Q: How can a binder cover greasy side chains without stranding the charged and polar groups beside them? That is the problem posed by this site on a Chlamydiota polymerase nucleotidyl transferase domain-containing protein.

The target sequence is: MLLKSASKILKQHKEELAEQGGRSLAIFGSVARNESTSKSDVDILIDFDSKRGVFAFVGLKSYLENLLDCNIDLVTKDALHPALKSKILCEAENVF

The starting nanobody is: QVQLVESGGGLVQAGASLRLSCAASGSIDNYIIIFMGWYRQAPGKQRELVAAITVADDRPNYADSVKGRFTISRDRAKNMVYLQMNSLKPEDTAVYYCNFDAIYRARLSQSWGQGTQVTVSS

Computed backbone of the complex, before any changes:
């Protein structure tokens, strides 16, 4: 999936994503670097209200997988591996 | 790569119990695991989360449809996760999968095992 296509779809569904606890989101990884294939996961960095719990997080991940019709790696900033944090934040493309 | 193997399924009558097991192997030590979960998928339905343990505080969480009947637990030393299923109903019929939500090097694929079939006859 191309970065522009993913960004367009996600922007169009901003209100639904916000209702599910996604306050902001960015794309990183191979999609953000324009290195993706049809088999590539879409890596999403999300500002998610963790007080909503694990079921809400998994539900949001499932929503995104259905929306983009591909596998999603959904990651919060607090879950970023420290060794990769600077690289990911540098390459991330804000969607909203 | 992490490999997940589910076991313990079978054909049982309503009201019976089953205990599912999930073994994880491979390069799991290279992952920061956030939660461990049991999912199920009935024919023609989407896969749904049934129970999960949050790794930070070992807190179990359950779907409303299984609360009071199912219990998730884990053995940290053996990288095992269990699902005790009591008072089984025909509605619990599904393929059951375990999965771990883990993050390593910002690119982690959530790997699904083959699953284990649970069939509950009325």
């Amino acid at each position: 999936m191309l970065l522009k296509s993913a960004s367009k779809i996600l922007k169009q569904h901003k209100e639904e994503l916000a209702e599910q606890g996604g306050r902001s989101l960015a794309i990183f990884g191979s999609v953000a670097r324009n290195e993706s294939t049809s088999k590539s996961d879409v890596d999403i960095l999300i500002d998610f209200d963790s007080k909503r719990g694990v079921f809400a997080f998994v539900g949001l991940k499932s929503y995104l997988e259905n929306l983009l019709d591909c596998n999603i790696d959904l990651v919060t900033k607090d879950a970023l591996h420290p060794a990769l944090k600077s690289k990911i934040l540098c390459e991330a493309e804000n969607v909203f | 790569q992490v490999q997940l193997v589910e076991s313990g399924g079978g054909l049982v009558q309503a009201g019976a119990s089953l205990r599912l097991s999930c073994a994880a192997s491979g390069s799991i030590d290279n992952y920061i695991i956030i939660f461990m979960g049991w999912y199920r998928q009935a024919p023609g339905k989407q896969r749904e989360l049934v129970a999960a343990i949050t790794v930070a505080d070992d807190r179990p969480n359950y779907a409303d449809s299984v609360k009071g009947r199912f219990t998730i637990s884990r053995d940290r030393a053996k990288n095992m996760v269990y699902l005790q299923m009591n008072s089984l109903k025909p509605e619990d019929t599904a393929v059951y999968y375990c999965n771990f939500d883990a993050i390593y090097r910002a690119r982690l694929s959530q790997s699904w095992g083959q699953g284990t079939q649970v069939t509950v006859s009325s």

A: All structures and effects described here are a model's predictions, plausible but unverified. Numbering runs sequentially along each chain, and residues are the binder's unless assigned to the target. Each candidate is compared with the template, the best design so far, and only an improvement is carried forward. The starting template has no reliable binding pose.

Q: Do N61S, R105K, R107F and S109I raise, lower or preserve binding?

A: They lower it, in the prediction. The candidate also lacks a dependable pose, so no contact explains the drop.

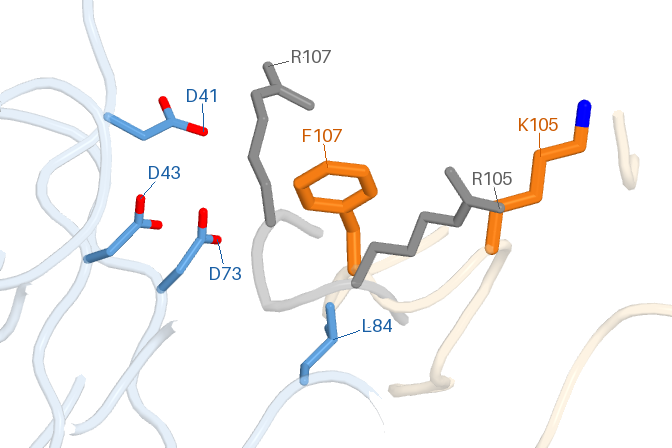
R107F and R105K near target D41, D43, D73 and L84, with old side chains gray, new ones orange and target residues blue. Only one of the repeated predictions is pictured each time, with dashes for its possible hydrogen bonds; some don't hold up in repeat predictions, and the text doesn't count them.

Q: What is the estimate for N61Y, I103V, A106E and L108M?

A: They likely impair binding. The placement is again too uncertain to say why.

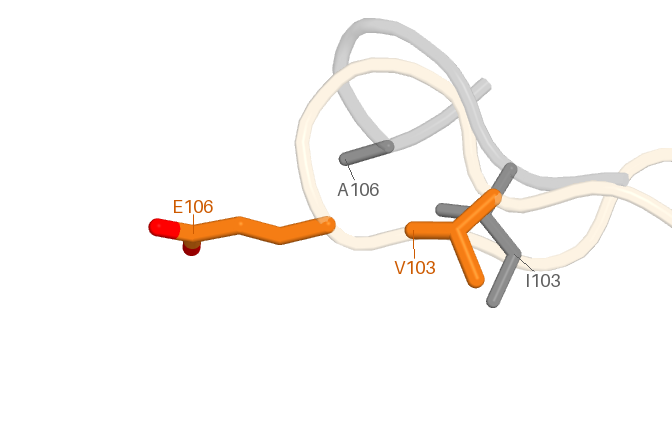
A106E and I103V, with the old binder laid onto the new pose.

Q: Does the D101F candidate bind less well than the template?

A: Yes, less well, by prediction. Trading a charge for an aromatic ring in CDR3 does not by itself settle the pose.

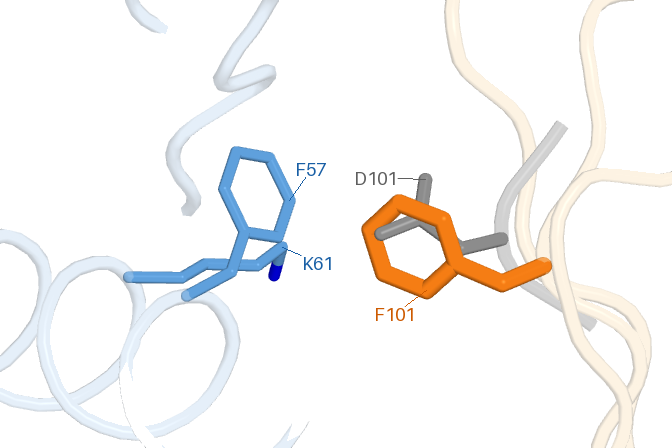
D101F near target F57 and K61.

Q: What is expected from I32T, I34L, L108Q and Q110E?

A: Little effect on binding. The pose stays unresolved, and the starting template remains.

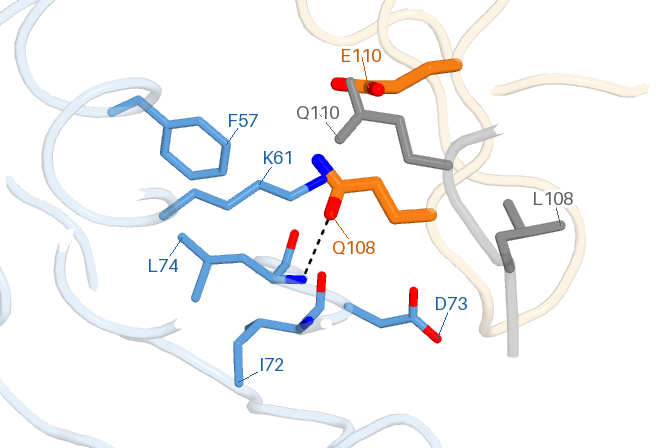
L108Q and Q110E near target F57, K61 and D73.

Q: Which way do D101F, R105G and L108S move binding?

A: They raise predicted binding greatly, making this the template. A credible pose appears, with all three CDR3 positions engaged. F101 rests against target F57 and K61, G105 forms a backbone-to-backbone hydrogen bond with target H81, and S108 hydrogen-bonds to target D73 through both backbone and side chain. Serine offers that carboxylate a hydroxyl, which leucine cannot. Since D101F alone does not help, one or both of its companions seem necessary.

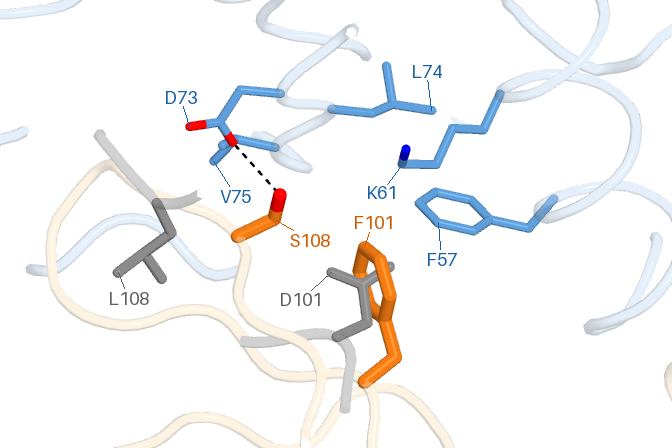
D101F and L108S near target F57, K61 and D73.

Q: How are I32F, I53K and I103R likely to fare?

A: They likely impair binding severely, and the pose becomes unreliable. In the template, I32 touches target A79, I103 covers target V75 and A79, and I53 has no steady contact. Arginine may be a poor match for that nonpolar patch.

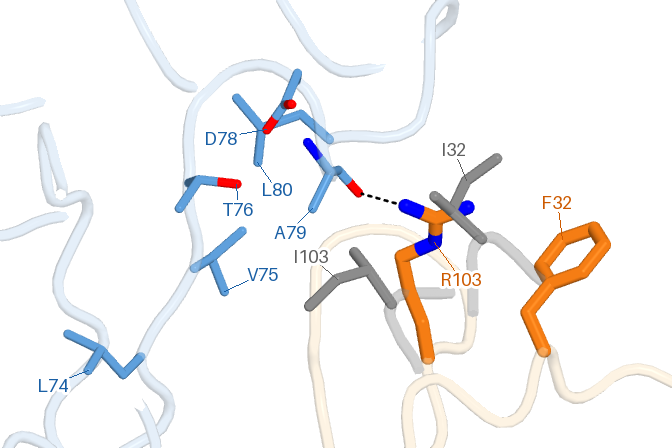
I103R and I32F near target V75, T76 and A79.

Q: Is binding weaker with I32Y, A52L, I103V and S108T?

A: Yes, far weaker in the model, with no trustworthy pose. A52 in CDR2 lies against target V54, and I32 against target A79, so larger residues may crowd these spots, though any of the replacements could be responsible.

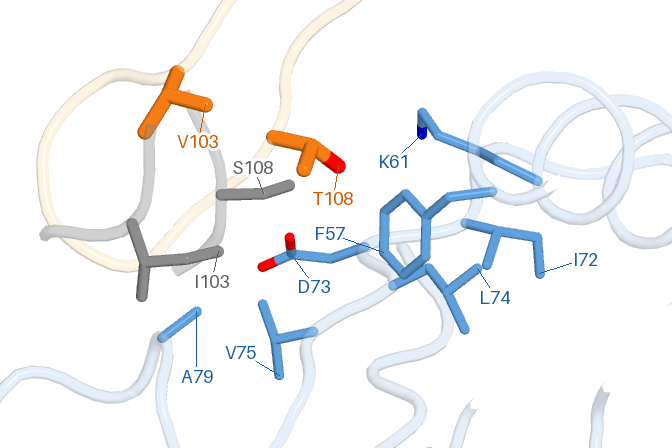
S108T and I103V near target D73, V75 and A79.

Q: What effect is expected of G105Q, A106P and S108T?

A: They are expected to diminish binding. Q105 lies against target L80, H81 and L84 but lacks glycine's backbone bond. P106 adds target F28 to alanine's contact with target I88, and T108 keeps the bonds to target D73. Elsewhere, F35 leaves target F57, and N61 loses its bond to the backbone of target V54. The added packing apparently does not repay these losses.

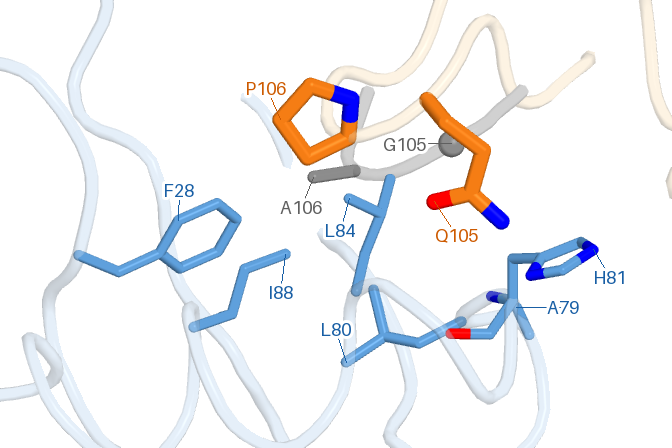
A106P and G105Q near target F28, H81, L84 and I88.

Q: Do I32T, I34L, F101L and S108Q raise or lower binding?

A: They lower it sharply, as modelled, leaving no firm pose. Removing both the ring against target F57 and the hydroxyl at target D73 may undo the CDR3 grip.

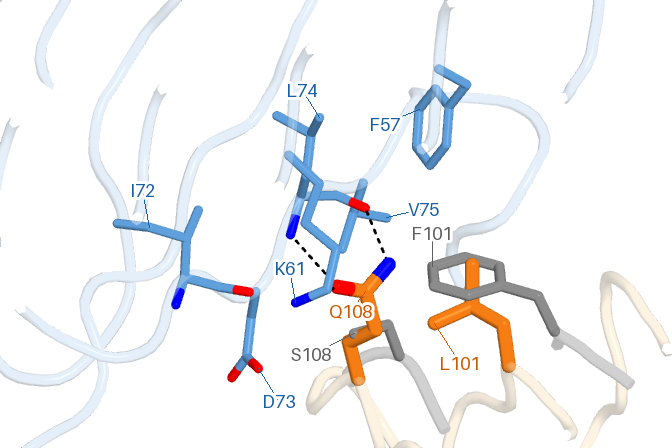
S108Q and F101L near target F57, K61 and D73.

Q: What is the estimate for F35P, R59F, N61R and A106I?

A: They likely impair binding badly, and the pose is uncertain. F35 in CDR1 spans target V54, F57 and V58, while N61 contacts target V54 and F55. Proline and arginine plausibly suit this greasy helical surface poorly.

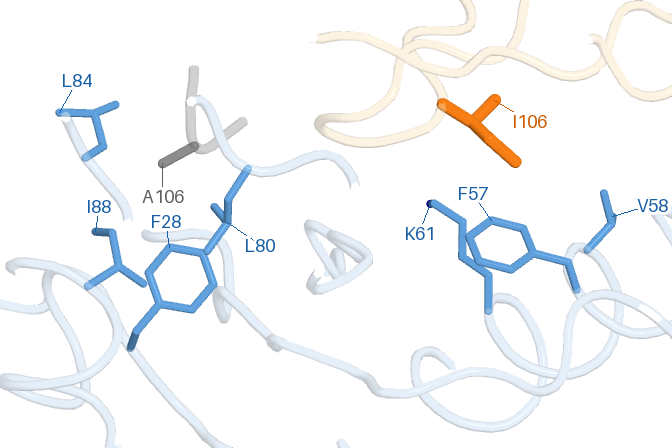
A106I near target F28, L84 and I88, with the variant laid onto the earlier pose.

Q: Does A102G bind less well than the template?

A: No, it is predicted to bind better and becomes the template. Neither residue steadily touches the target, so contacts do not explain the gain. Glycine may let CDR3 bend more comfortably between F101 and I103.

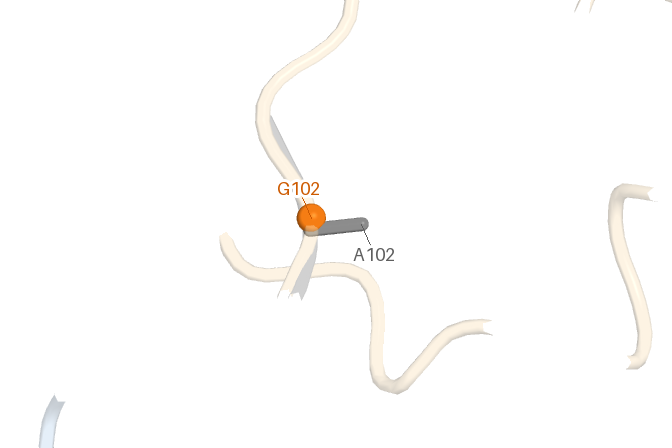
A102G, with no target residue close enough to draw.

Q: What should be expected from R59T, F101Y, S108T and Q110E?

A: Diminished binding is expected. T59 loses arginine's hydrogen bond to the backbone of target S50, and T108 keeps its side-chain bond to target D73 but loses the backbone one. Y101 retains the ring contacts and adds a bond to the backbone of target L74, apparently too little to compensate. Position 110 stays out of contact.

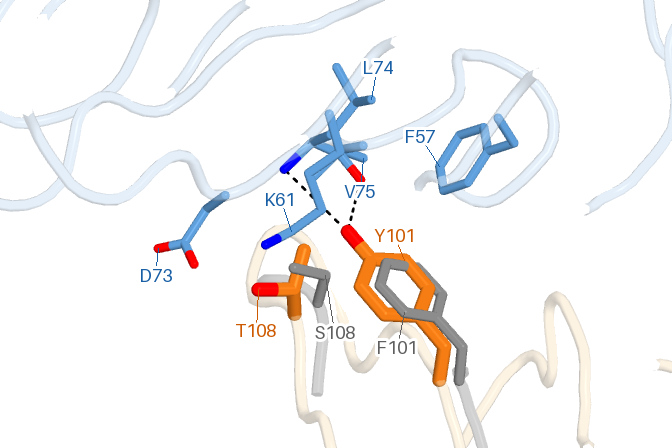
S108T and F101Y near target F57, D73 and L74.

Q: Which way do R59Y, N61D, I103M and S108K move binding?

A: They lower predicted binding greatly, and the pose shifts. Y59 and D61 lose their predecessors' hydrogen bonds to the target backbone, and M103 moves from target V75 toward target L80 and H81. K108 only grazes target D73, so an opposite charge seems no substitute for serine's bonds. Y104 gains target F28 and D43, but I32, F35 and L49 all lose contacts.

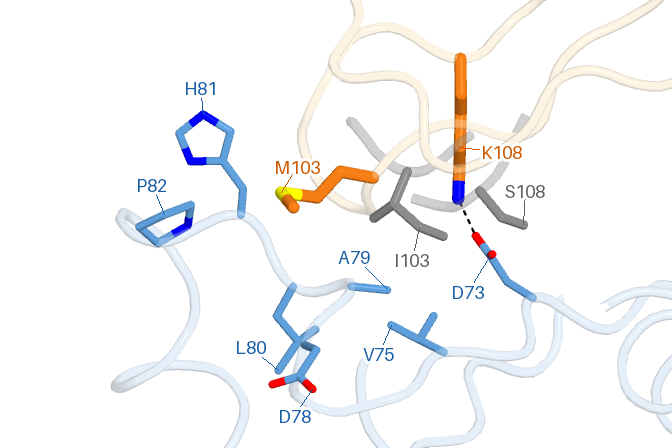
I103M and S108K near target D73, V75, A79 and H81.

Q: How are I32G, I33F, I34G and P60T likely to fare?

A: They likely improve binding, and this becomes the template. F33 reaches target F57, which isoleucine does not, while the flanking glycines give up most contact near target A79. T60 makes no steady contact. F35 leaves target F57, N61 stops packing against target V54, and framework L49 moves from target V54 to V58. A more flexible CDR1 may help seat the new ring, but no replacement is isolated.

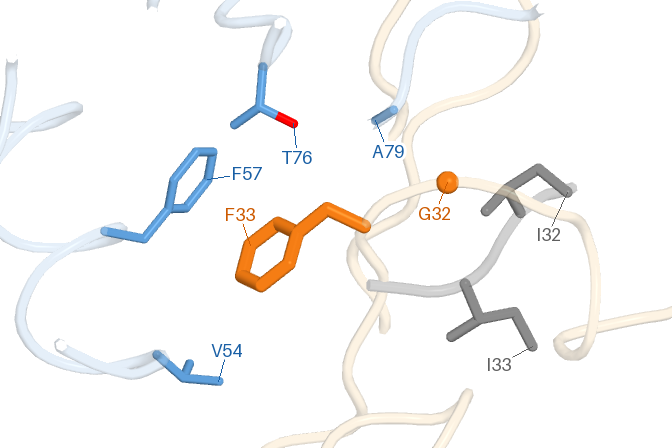
I33F and I32G near target F57, T76 and A79, with the old binder laid onto the new pose.

Q: Is binding weaker with G32W, I103V, G105M and S108T?

A: Yes, much weaker by prediction. W32 spreads over target A79, H81 and P82, and V103 keeps isoleucine's partners. However, M105 trades the backbone bond to target H81 for packing, and T108 loses the backbone bond to target D73. Again, bulk appears not to make up for hydrogen bonds.

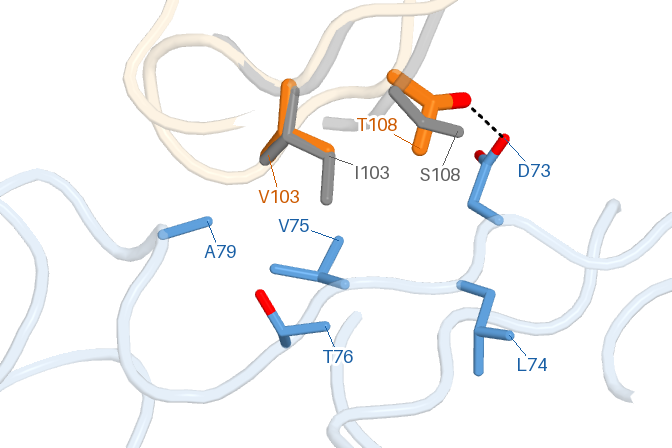
I103V and S108T near target D73, V75 and A79.

Q: What effect is expected of G32N, F101S and S108L?

A: They are expected to diminish binding greatly, with no dependable pose. The chemistry looks reversed: a small polar residue replaces the ring at target F57, and a greasy one replaces the hydroxyl at target D73.

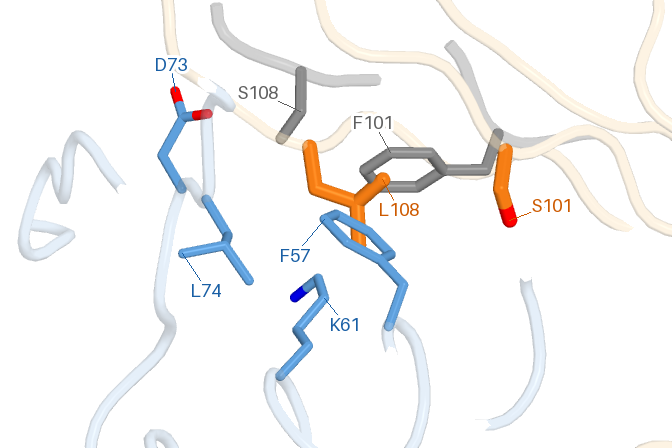
S108L and F101S near target F57 and D73, with the variant laid onto the earlier pose.

Q: Do A52S, V55I, Y104L and S109H raise or lower binding?

A: They raise it in the model, giving a new template. S52 touches target V54 as alanine does, and the other three make no steady contact, so the benefit seems indirect. F33 gains target F48 and T76, and F35 regains target F57, although N61 loses its bond to the backbone of target V54.

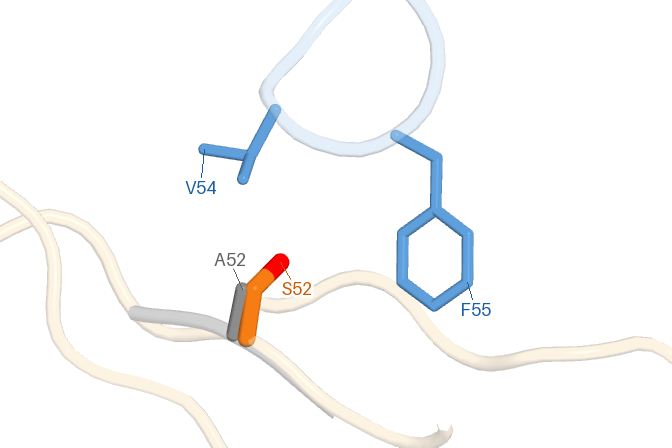
A52S near target V54 and F55.

Q: What is the estimate for F101P, I103T, R107L and S108F?

A: They likely impair binding severely. The pose shifts: P101 leaves target F57, T103 abandons target V75, T76 and A79, and F33 loses its packing. R107's salt bridges to target D43 and D73 disappear, as do S108's hydrogen bonds. L107 finds the target helix and the backbone of target L74, and F108 leans on target D73 and V75, but neither side chain can satisfy a carboxylate.

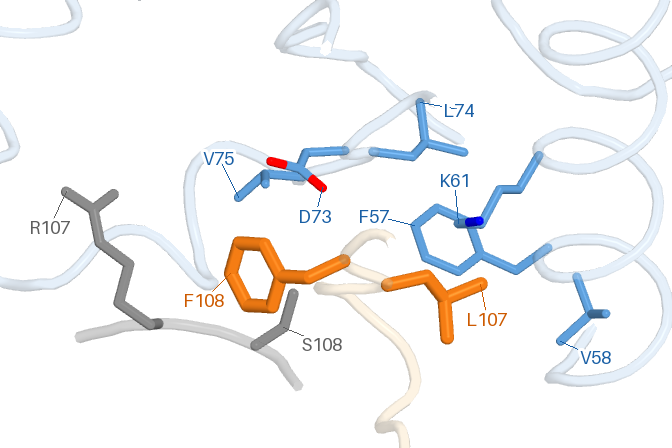
R107L and S108F near target F57, D73 and V75, with the old binder laid onto the new pose.

Q: Does the candidate with F33M, S52D and G105A bind less well?

A: Yes, far less well, as predicted, and its pose is unreliable. It removes the ring against target F48 and F57, puts a charge where serine meets target V54, and replaces the glycine bonded to target H81. Each could contribute.

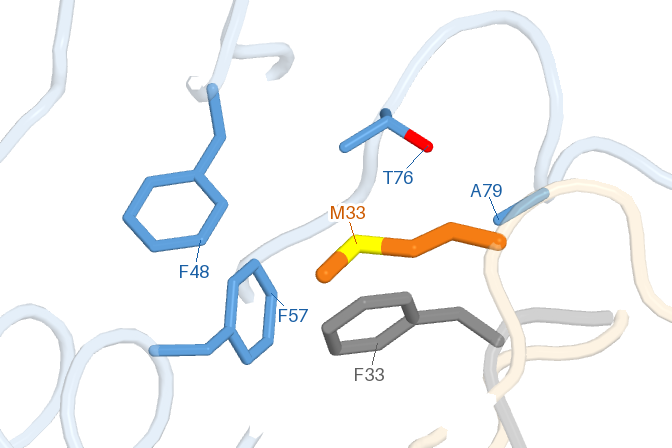
F33M near target F48, F57, T76 and A79.

Q: Which design is best overall?

A: The template formed by A52S, V55I, Y104L and S109H, which also carries D101F, R105G, L108S, A102G, I32G, I33F, I34G and P60T. It is predicted to bind far better than the start, with a confidently modelled interface.

Its sequence is: QVQLVESGGGLVQAGASLRLSCAASGSIDNYGFGFMGWYRQAPGKQRELVASITIADDRTNYADSVKGRFTISRDRAKNMVYLQMNSLKPEDTAVYYCNFFGILGARSHQSWGQGTQVTVSS

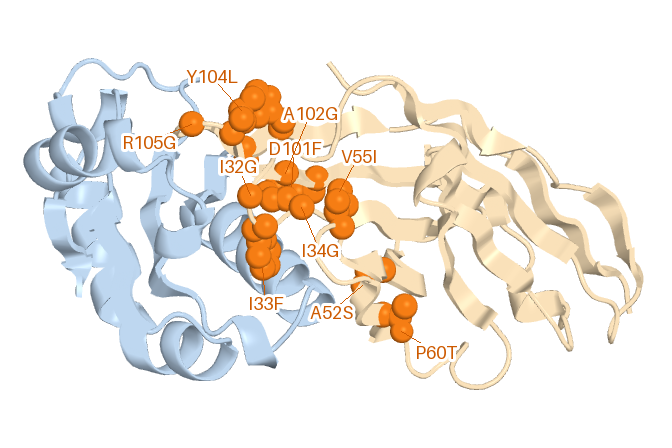
The final complex, with the target pale blue, the binder pale orange and side chains that differ from the start as orange spheres.

Q: What does this target want from a binder?

A: The predictions favor aromatic rings at 33, 35 and 101, gathered around target F57. L49, a small residue at 52, N61 and A63 cover the neighboring target V54, F55 and V58. I103 supplies nonpolar packing against target V75, T76 and A79, and A106 meets target I88.

The polar groups call for precise partners: arginine at 107 for target D43 and D73, serine at 108 for target D73, and glycine at 105 for the backbone bond to target H81. Glycine is also favored at 102, the only gain traced to a single replacement.

The predictions discourage new charges against the greasy patches, bulk at 32 or 105, and replacing S108, even with threonine. Those warnings come from combined replacements, so the blame on any one position remains an inference.